Side-chain swaps in a minibinder for phosphoribosyl-ATP pyrophosphatase

The target is phosphoribosyl-ATP pyrophosphatase from Actinomycetota.

Target sequence: MTFEELYNLLEQKKLANPDESNSAMYLALGSSAIGKKVLEEAAESWMAAEFESKENTCAEIAQLLYWTALLAVSANISLEELQNEL

Starting binder sequence: QDYVAMTPAQARDAVRGVLDKFKAAEDGDKEALRRTLRSAQELKGQIEQSIRDLENDPDVSDDDRAHIRRVLRGAGFIVDALIAAIRSLLAQ

Predicted structure:
Amino acid sequence: MTFEELYNLLEQKKLANPDESNSAMYLALGSSAIGKKVLEEAAESWMAAEFESKENTCAEIAQLLYWTALLAVSANISLEELQNEL
Amino acid sequence: QDYVAMTPAQARDAVRGVLDKFKAAEDGDKEALRRTLRSAQELKGQIEQSIRDLENDPDVSDDDRAHIRRVLRGAGFIVDALIAAIRSLLAQ
Repeated sequence: MTFEELYNLLEQKKLANPDESNSAMYLALGSSAIGKKVLEEAAESWMAAEFESKENTCAEIAQLLYWTALLAVSANISLEELQNEL
Repeated sequence: QDYVAMTPAQARDAVRGVLDKFKAAEDGDKEALRRTLRSAQELKGQIEQSIRDLENDPDVSDDDRAHIRRVLRGAGFIVDALIAAIRSLLAQ
């Protein structure tokens, strides 16, 4: 799955039933709940990079990418807007 | 002096413990967050003391000192980030 494919999927979750999707549930809870997940995965990613395996680091960074994308979607940032800041 | 410096493995395990407490604290559970903050601050103090004791230990080789210092400093940076994150959540 590419980052563009992930981003588009998460944008579709803005319209999904919160009871049937974890992404939709967190979008309904809002940026504070999503923000804590971002902080958790950033710490996990750093912990993995410093002290664990390449495999664990990759898994945690993928989780961090997911949660940061969901935060951006929750803030109504388009993928184009986000990419213009890279 | 009766110093027991944290090994790299001990530092990793201690940071893991604080991170697990942070993850387990439910959103809005400020008491759990405050307990985690106290644990993180205590660990930061232990890391700082271990670095000071490491730098003053004549029996540690230069290579081992550099390695242990790097691990302890990395652990300290992660703990600093957790302290900042917890304080941010407590301010909500």

All structures here, and all verdicts on whether binding rises, falls or holds, are computed rather than measured.

Mutant 1. In the starting binder, our initial baseline, R16 forms salt bridges with target E44 and E52, while K23 lies against target E40 and bridges to E44. What do the swaps R16Q and K23D do together?

Result: The modelled interaction gets weaker, and no reliable bound arrangement emerges. Removing positive charges and adding a negative one beside glutamates probably costs attraction, though the blame cannot be divided between the swaps.

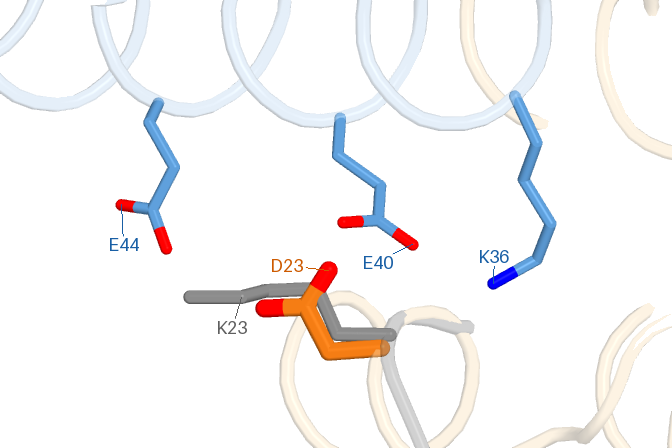
K23D, laid onto the baseline's pose, with the old side chain gray, the new one orange and target K36, E40 and E44 blue. Each close-up shows one of several predicted models, with close polar atoms joined by dashes; the text follows the consensus of the predictions, so the two can differ.

Mutant 2. What happens if K23P alone replaces the binder lysine that meets target E40 and E44?

Result: The predicted effect is negative, and the binder's placement becomes uncertain. Proline cannot make the salt bridge and may also distort helix 1.

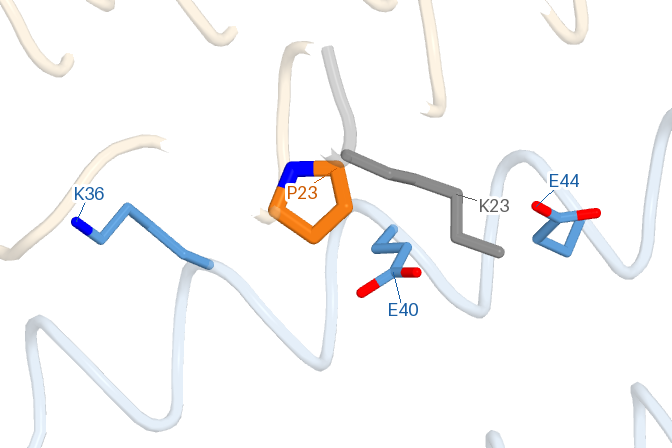
K23P beside target K36, E40 and E44.

Mutant 3. Binder N56, in helix 2, has no consistent contact with the target. How does N56D fare?

Result: The modelled interaction is essentially unchanged, and the swap is not kept. Aspartate also stays clear of the target, which likely explains why its charge matters little.

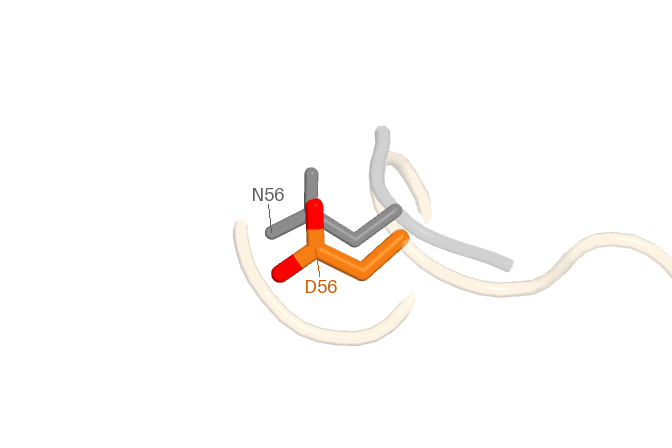
N56D, with no target residue near enough to draw.

Mutant 4. Binder F77, in helix 3, rests against target W46. What follows when F77G removes its side chain?

Result: The calculation favors the swap, and this mutant becomes the baseline. Glycine only grazes W46, so the contacts do not explain the gain. Perhaps the phenyl ring crowded the tryptophan.

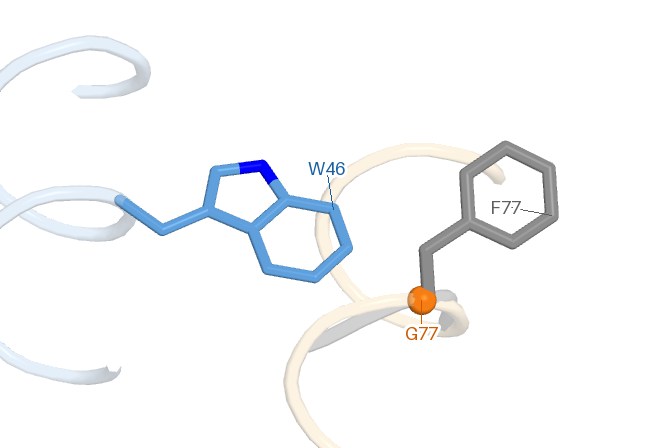
F77G next to target W46.

Mutant 5. Binder R16 pairs with target E44 and E52. What is the effect of R16K, which preserves the positive charge?

Result: The modelled interaction gets weaker. Lysine keeps the salt bridge to E44 but loses E52, suggesting that arginine's longer reach and broad charged tip are needed to span both.

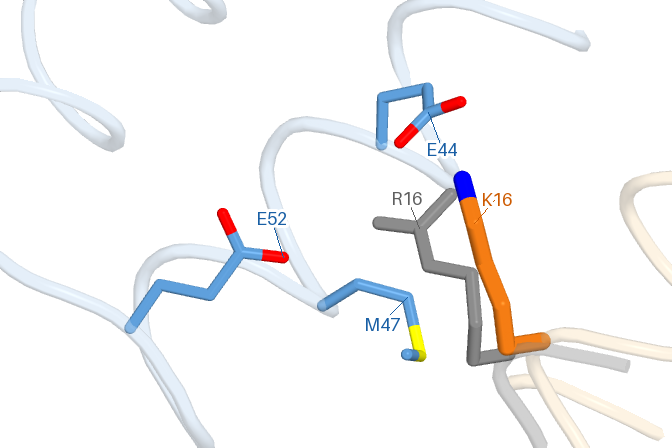
R16K with target E44, M47 and E52.

Mutant 6. Binder L19, in helix 1, sits against target A43 and E44. How does the calculation treat L19W?

Result: It strongly disfavors the swap and cannot place the binder with confidence. Tryptophan is probably too large for the space leucine fills against the target helix.

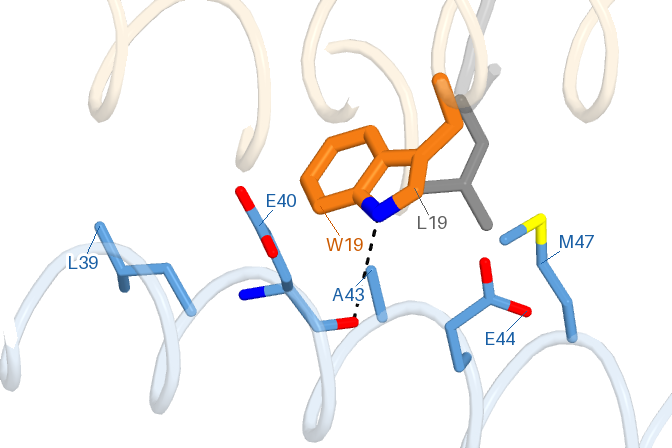
L19W among target L39, E40, A43, E44 and M47.

Mutant 7. Binder D27, in the loop after helix 1, only brushes target S32, A33 and K36. What does D27F do?

Result: The predicted effect is positive, and D27F joins the baseline. The ring settles against those same residues, and binder I78 gains contact with target F51. Phenylalanine likely covers this patch without the cost of stripping water from a charged group.

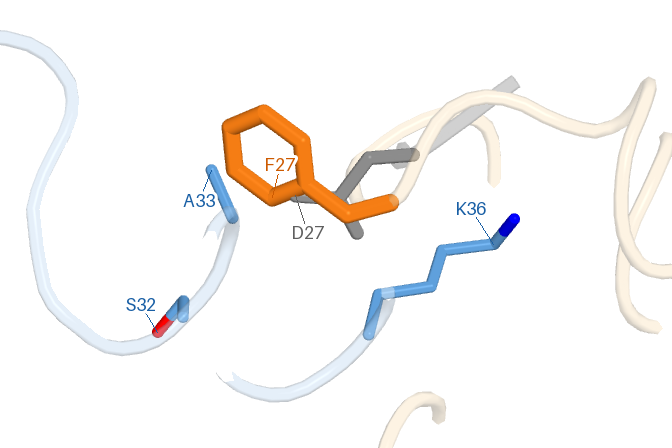
D27F beside target S32, A33 and K36.

Mutant 8. Binder L82, in helix 3, makes glancing contact with target A43. What comes of L82F?

Result: The modelled interaction weakens. Phenylalanine does lie more fully against A43, so the contacts alone leave this loss unexplained.

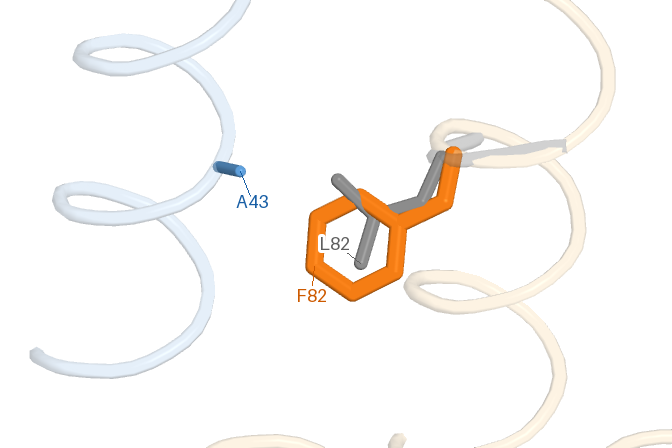
L82F near target A43.

Mutant 9. Binder A81, in helix 3, just reaches target W46. How does the larger side chain of A81I fare?

Result: This mutant is disfavored by the calculation, although isoleucine makes fuller contact with W46. As with F77G, the outcome suggests that the tryptophan needs room along this edge of the helix.

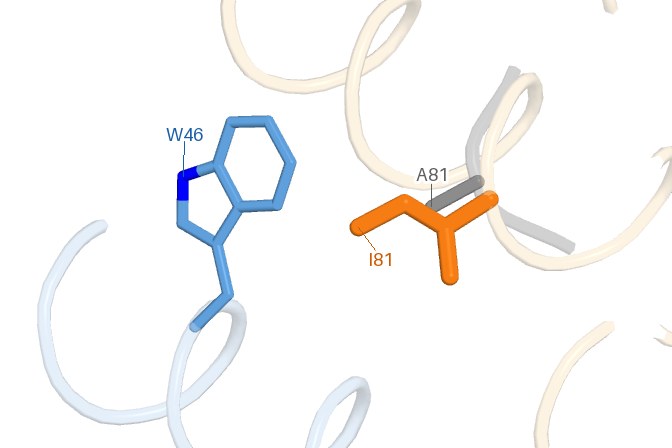
A81I next to target W46.

Mutant 10. What happens when R16P replaces the binder arginine that bridges target E44 and E52?

Result: The predicted effect is negative. The salt bridges disappear, binder P16 and L19 now lean on target M47, and binder V71 loses target F51. The new nonpolar contacts apparently cannot make up for these losses, and proline may strain the helix.

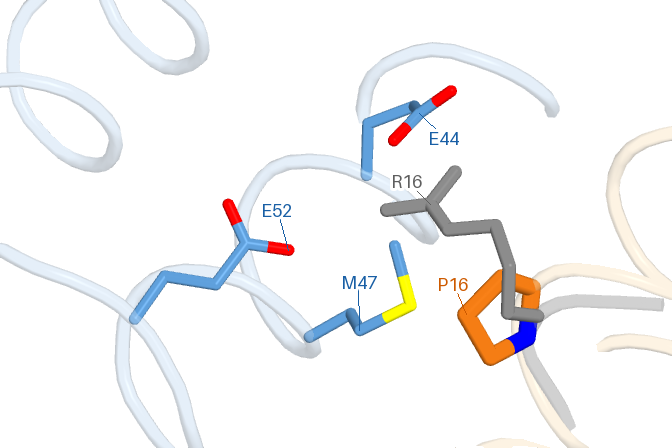
R16P with target E44, M47 and E52.

Mutant 11. And what if R16H puts histidine in place of that same partner of target E44 and E52?

Result: The modelled interaction is again weaker than the baseline's. Histidine rests on target M47 and bridges to neither glutamate, probably because it is short and mostly uncharged.

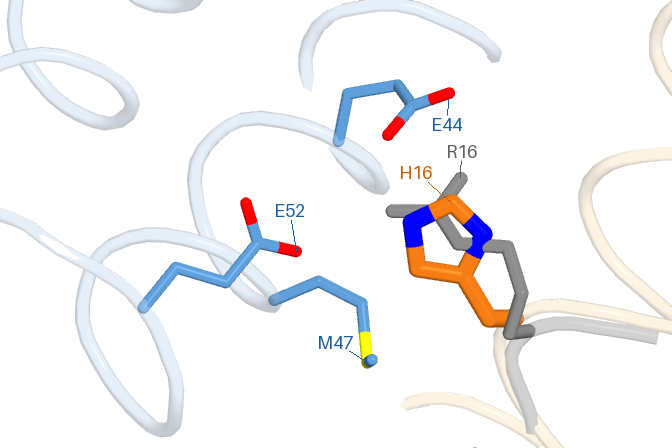
R16H with target E44, M47 and E52.

Mutant 12. Binder L89, near the end of helix 3, lies along target K36. What is the effect of L89D?

Result: The calculation disfavors it. Despite the nearby lysine, aspartate finds no lasting contact. Binder F27, I78 and A85 also lose target A33, F51 and L39, respectively. Leucine probably uses the hydrocarbon stem of K36, a contact that may steady the wider interface.

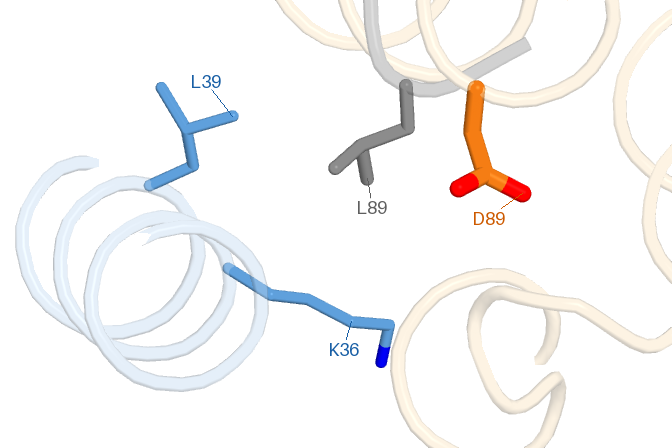
L89D near target K36 and L39.

Mutant 13. Binder A85, in helix 3, sits against target L39. What does A85K do?

Result: The modelled interaction gets weaker. Lysine contacts target G35, K36 and L39, and binder L89 reaches target S32, but binder F22, F27 and I78 lose target L39, K36 and M47, respectively. The long side chain seems to make its contacts by shifting others out of place.

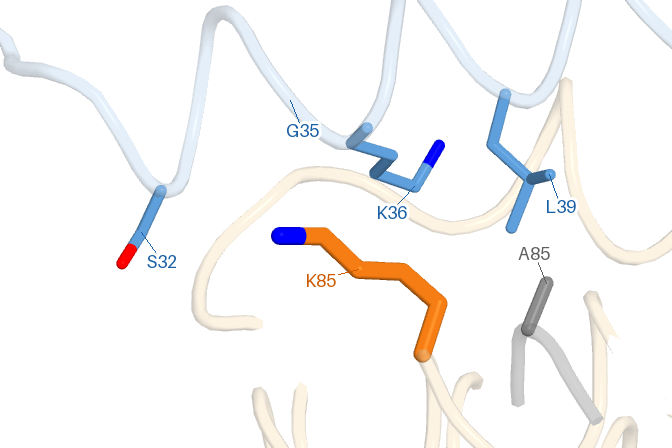
A85K among target S32, G35, K36 and L39.

Mutant 14. Binder A81 skims target W46. How does A81K compare with the baseline?

Result: The predicted effect is strongly negative. Lysine presses against W46, as isoleucine did, and may add the cost of a partly buried charge to that of crowding.

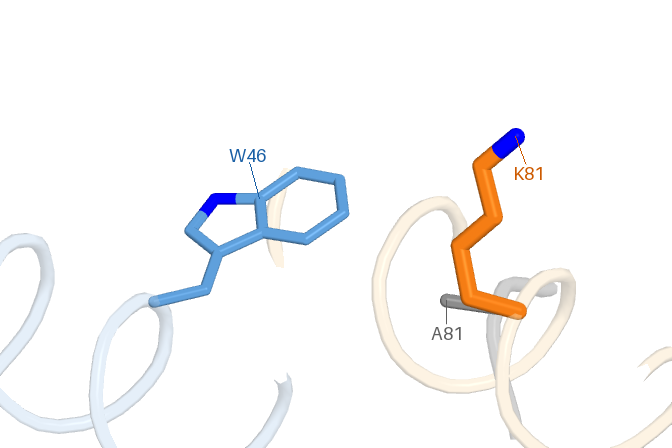
A81K next to target W46.

Mutant 15. Binder G74, in helix 3, lightly touches target W46, E50 and F51. What follows from G74P?

Result: The modelled interaction gets stronger, and G74P is carried forward. Proline nestles against W46, while binder F27 loses target K36 and binder I78 loses target M47 and F51. The compact ring may suit the tryptophan's flat surface, or stiffen a backbone that glycine left flexible.

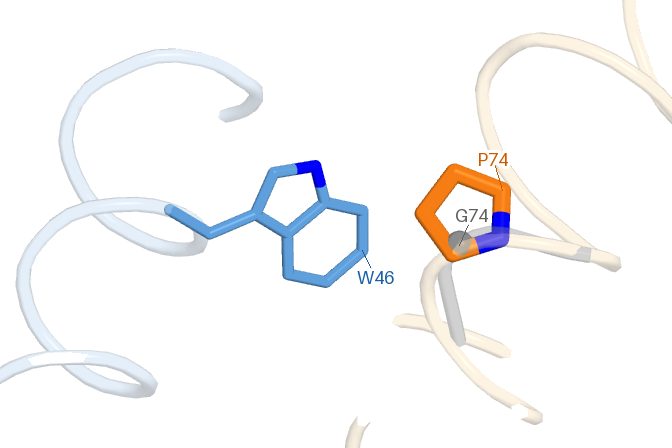
G74P beside target W46, with the old binder laid onto the new pose.

Mutant 16. In this baseline, neither binder D2, in the opening loop, nor binder L82 holds a steady contact with the target. What do D2N and L82F do together?

Result: The pair is favored by the calculation, and both swaps enter the baseline. N2 makes no consistent contact, while F82 lies against target L39 and A43. L82F alone was disfavored in mutant 8, where it met only A43, so G74P may have changed how the ring fits. D2N could also help by reducing negative charge on a binder facing an acidic surface, and neither swap can take sole credit.

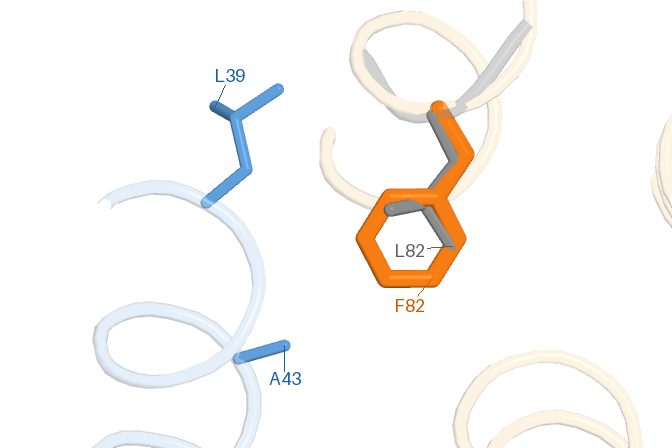
L82F with target L39 and A43.

Mutant 17. Binder I78, in helix 3, now rests on target A43 and W46. How does I78D fare?

Result: The modelled interaction becomes far weaker, with no dependable bound structure. Aspartate probably both removes hydrophobic contact and forces a charge into a nonpolar patch.

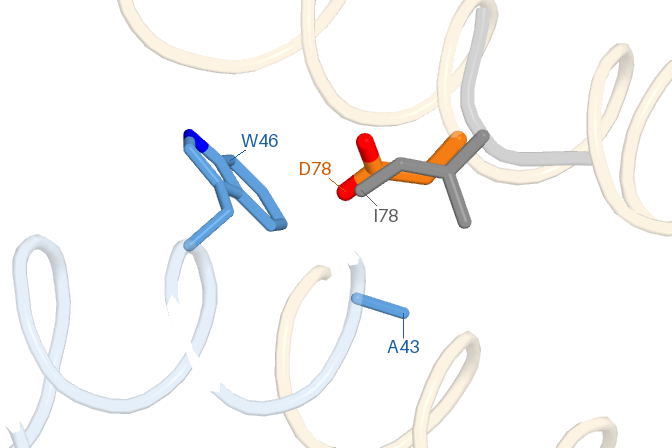
I78D, laid onto the baseline's pose, with target A43 and W46.

The best design overall is mutant 16, which carries D2N, D27F, G74P, F77G and L82F. Its modelled interaction is far stronger than the starting binder's, and its interface is predicted with confidence.

Final binder sequence: QNYVAMTPAQARDAVRGVLDKFKAAEFGDKEALRRTLRSAQELKGQIEQSIRDLENDPDVSDDDRAHIRRVLRPAGGIVDAFIAAIRSLLAQ

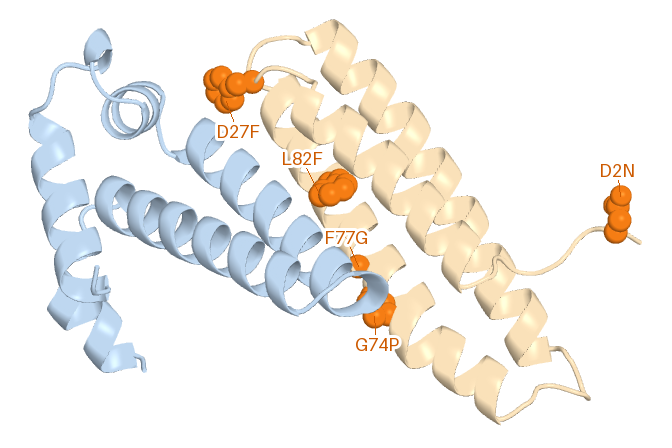
The whole final complex, with the target pale blue, the binder pale orange and the side chains that differ from the start as orange spheres.

Against this target, the predictions favor positive side chains on binder helix 1: arginine at 16 to span target E44 and E52, and lysine at 23 beside target E40 and E44. Between them, leucine at 19 is preferred to tryptophan. In the following loop, phenylalanine at 27 covers target S32 and A33.

On binder helix 3, they favor nonpolar residues of carefully matched size. Around target W46, that means proline at 74 and isoleucine at 78, with small residues at 77 and 81. Alanine at 85 and leucine at 89 are preferred to the charged alternatives tried, while phenylalanine at 82 is favored only alongside G74P and D2N. The final model also has binder F22 on target K36 and E40, binder R12 and V71 on target F51, and binder R70 paired with target E50, though no swap tests these.

The calculations argue against losing the helix 1 salt bridges, putting proline at 16 or 23, adding bulk at 19, 77 or 81, and introducing aspartate at 78 or 89 or lysine at 81 or 85.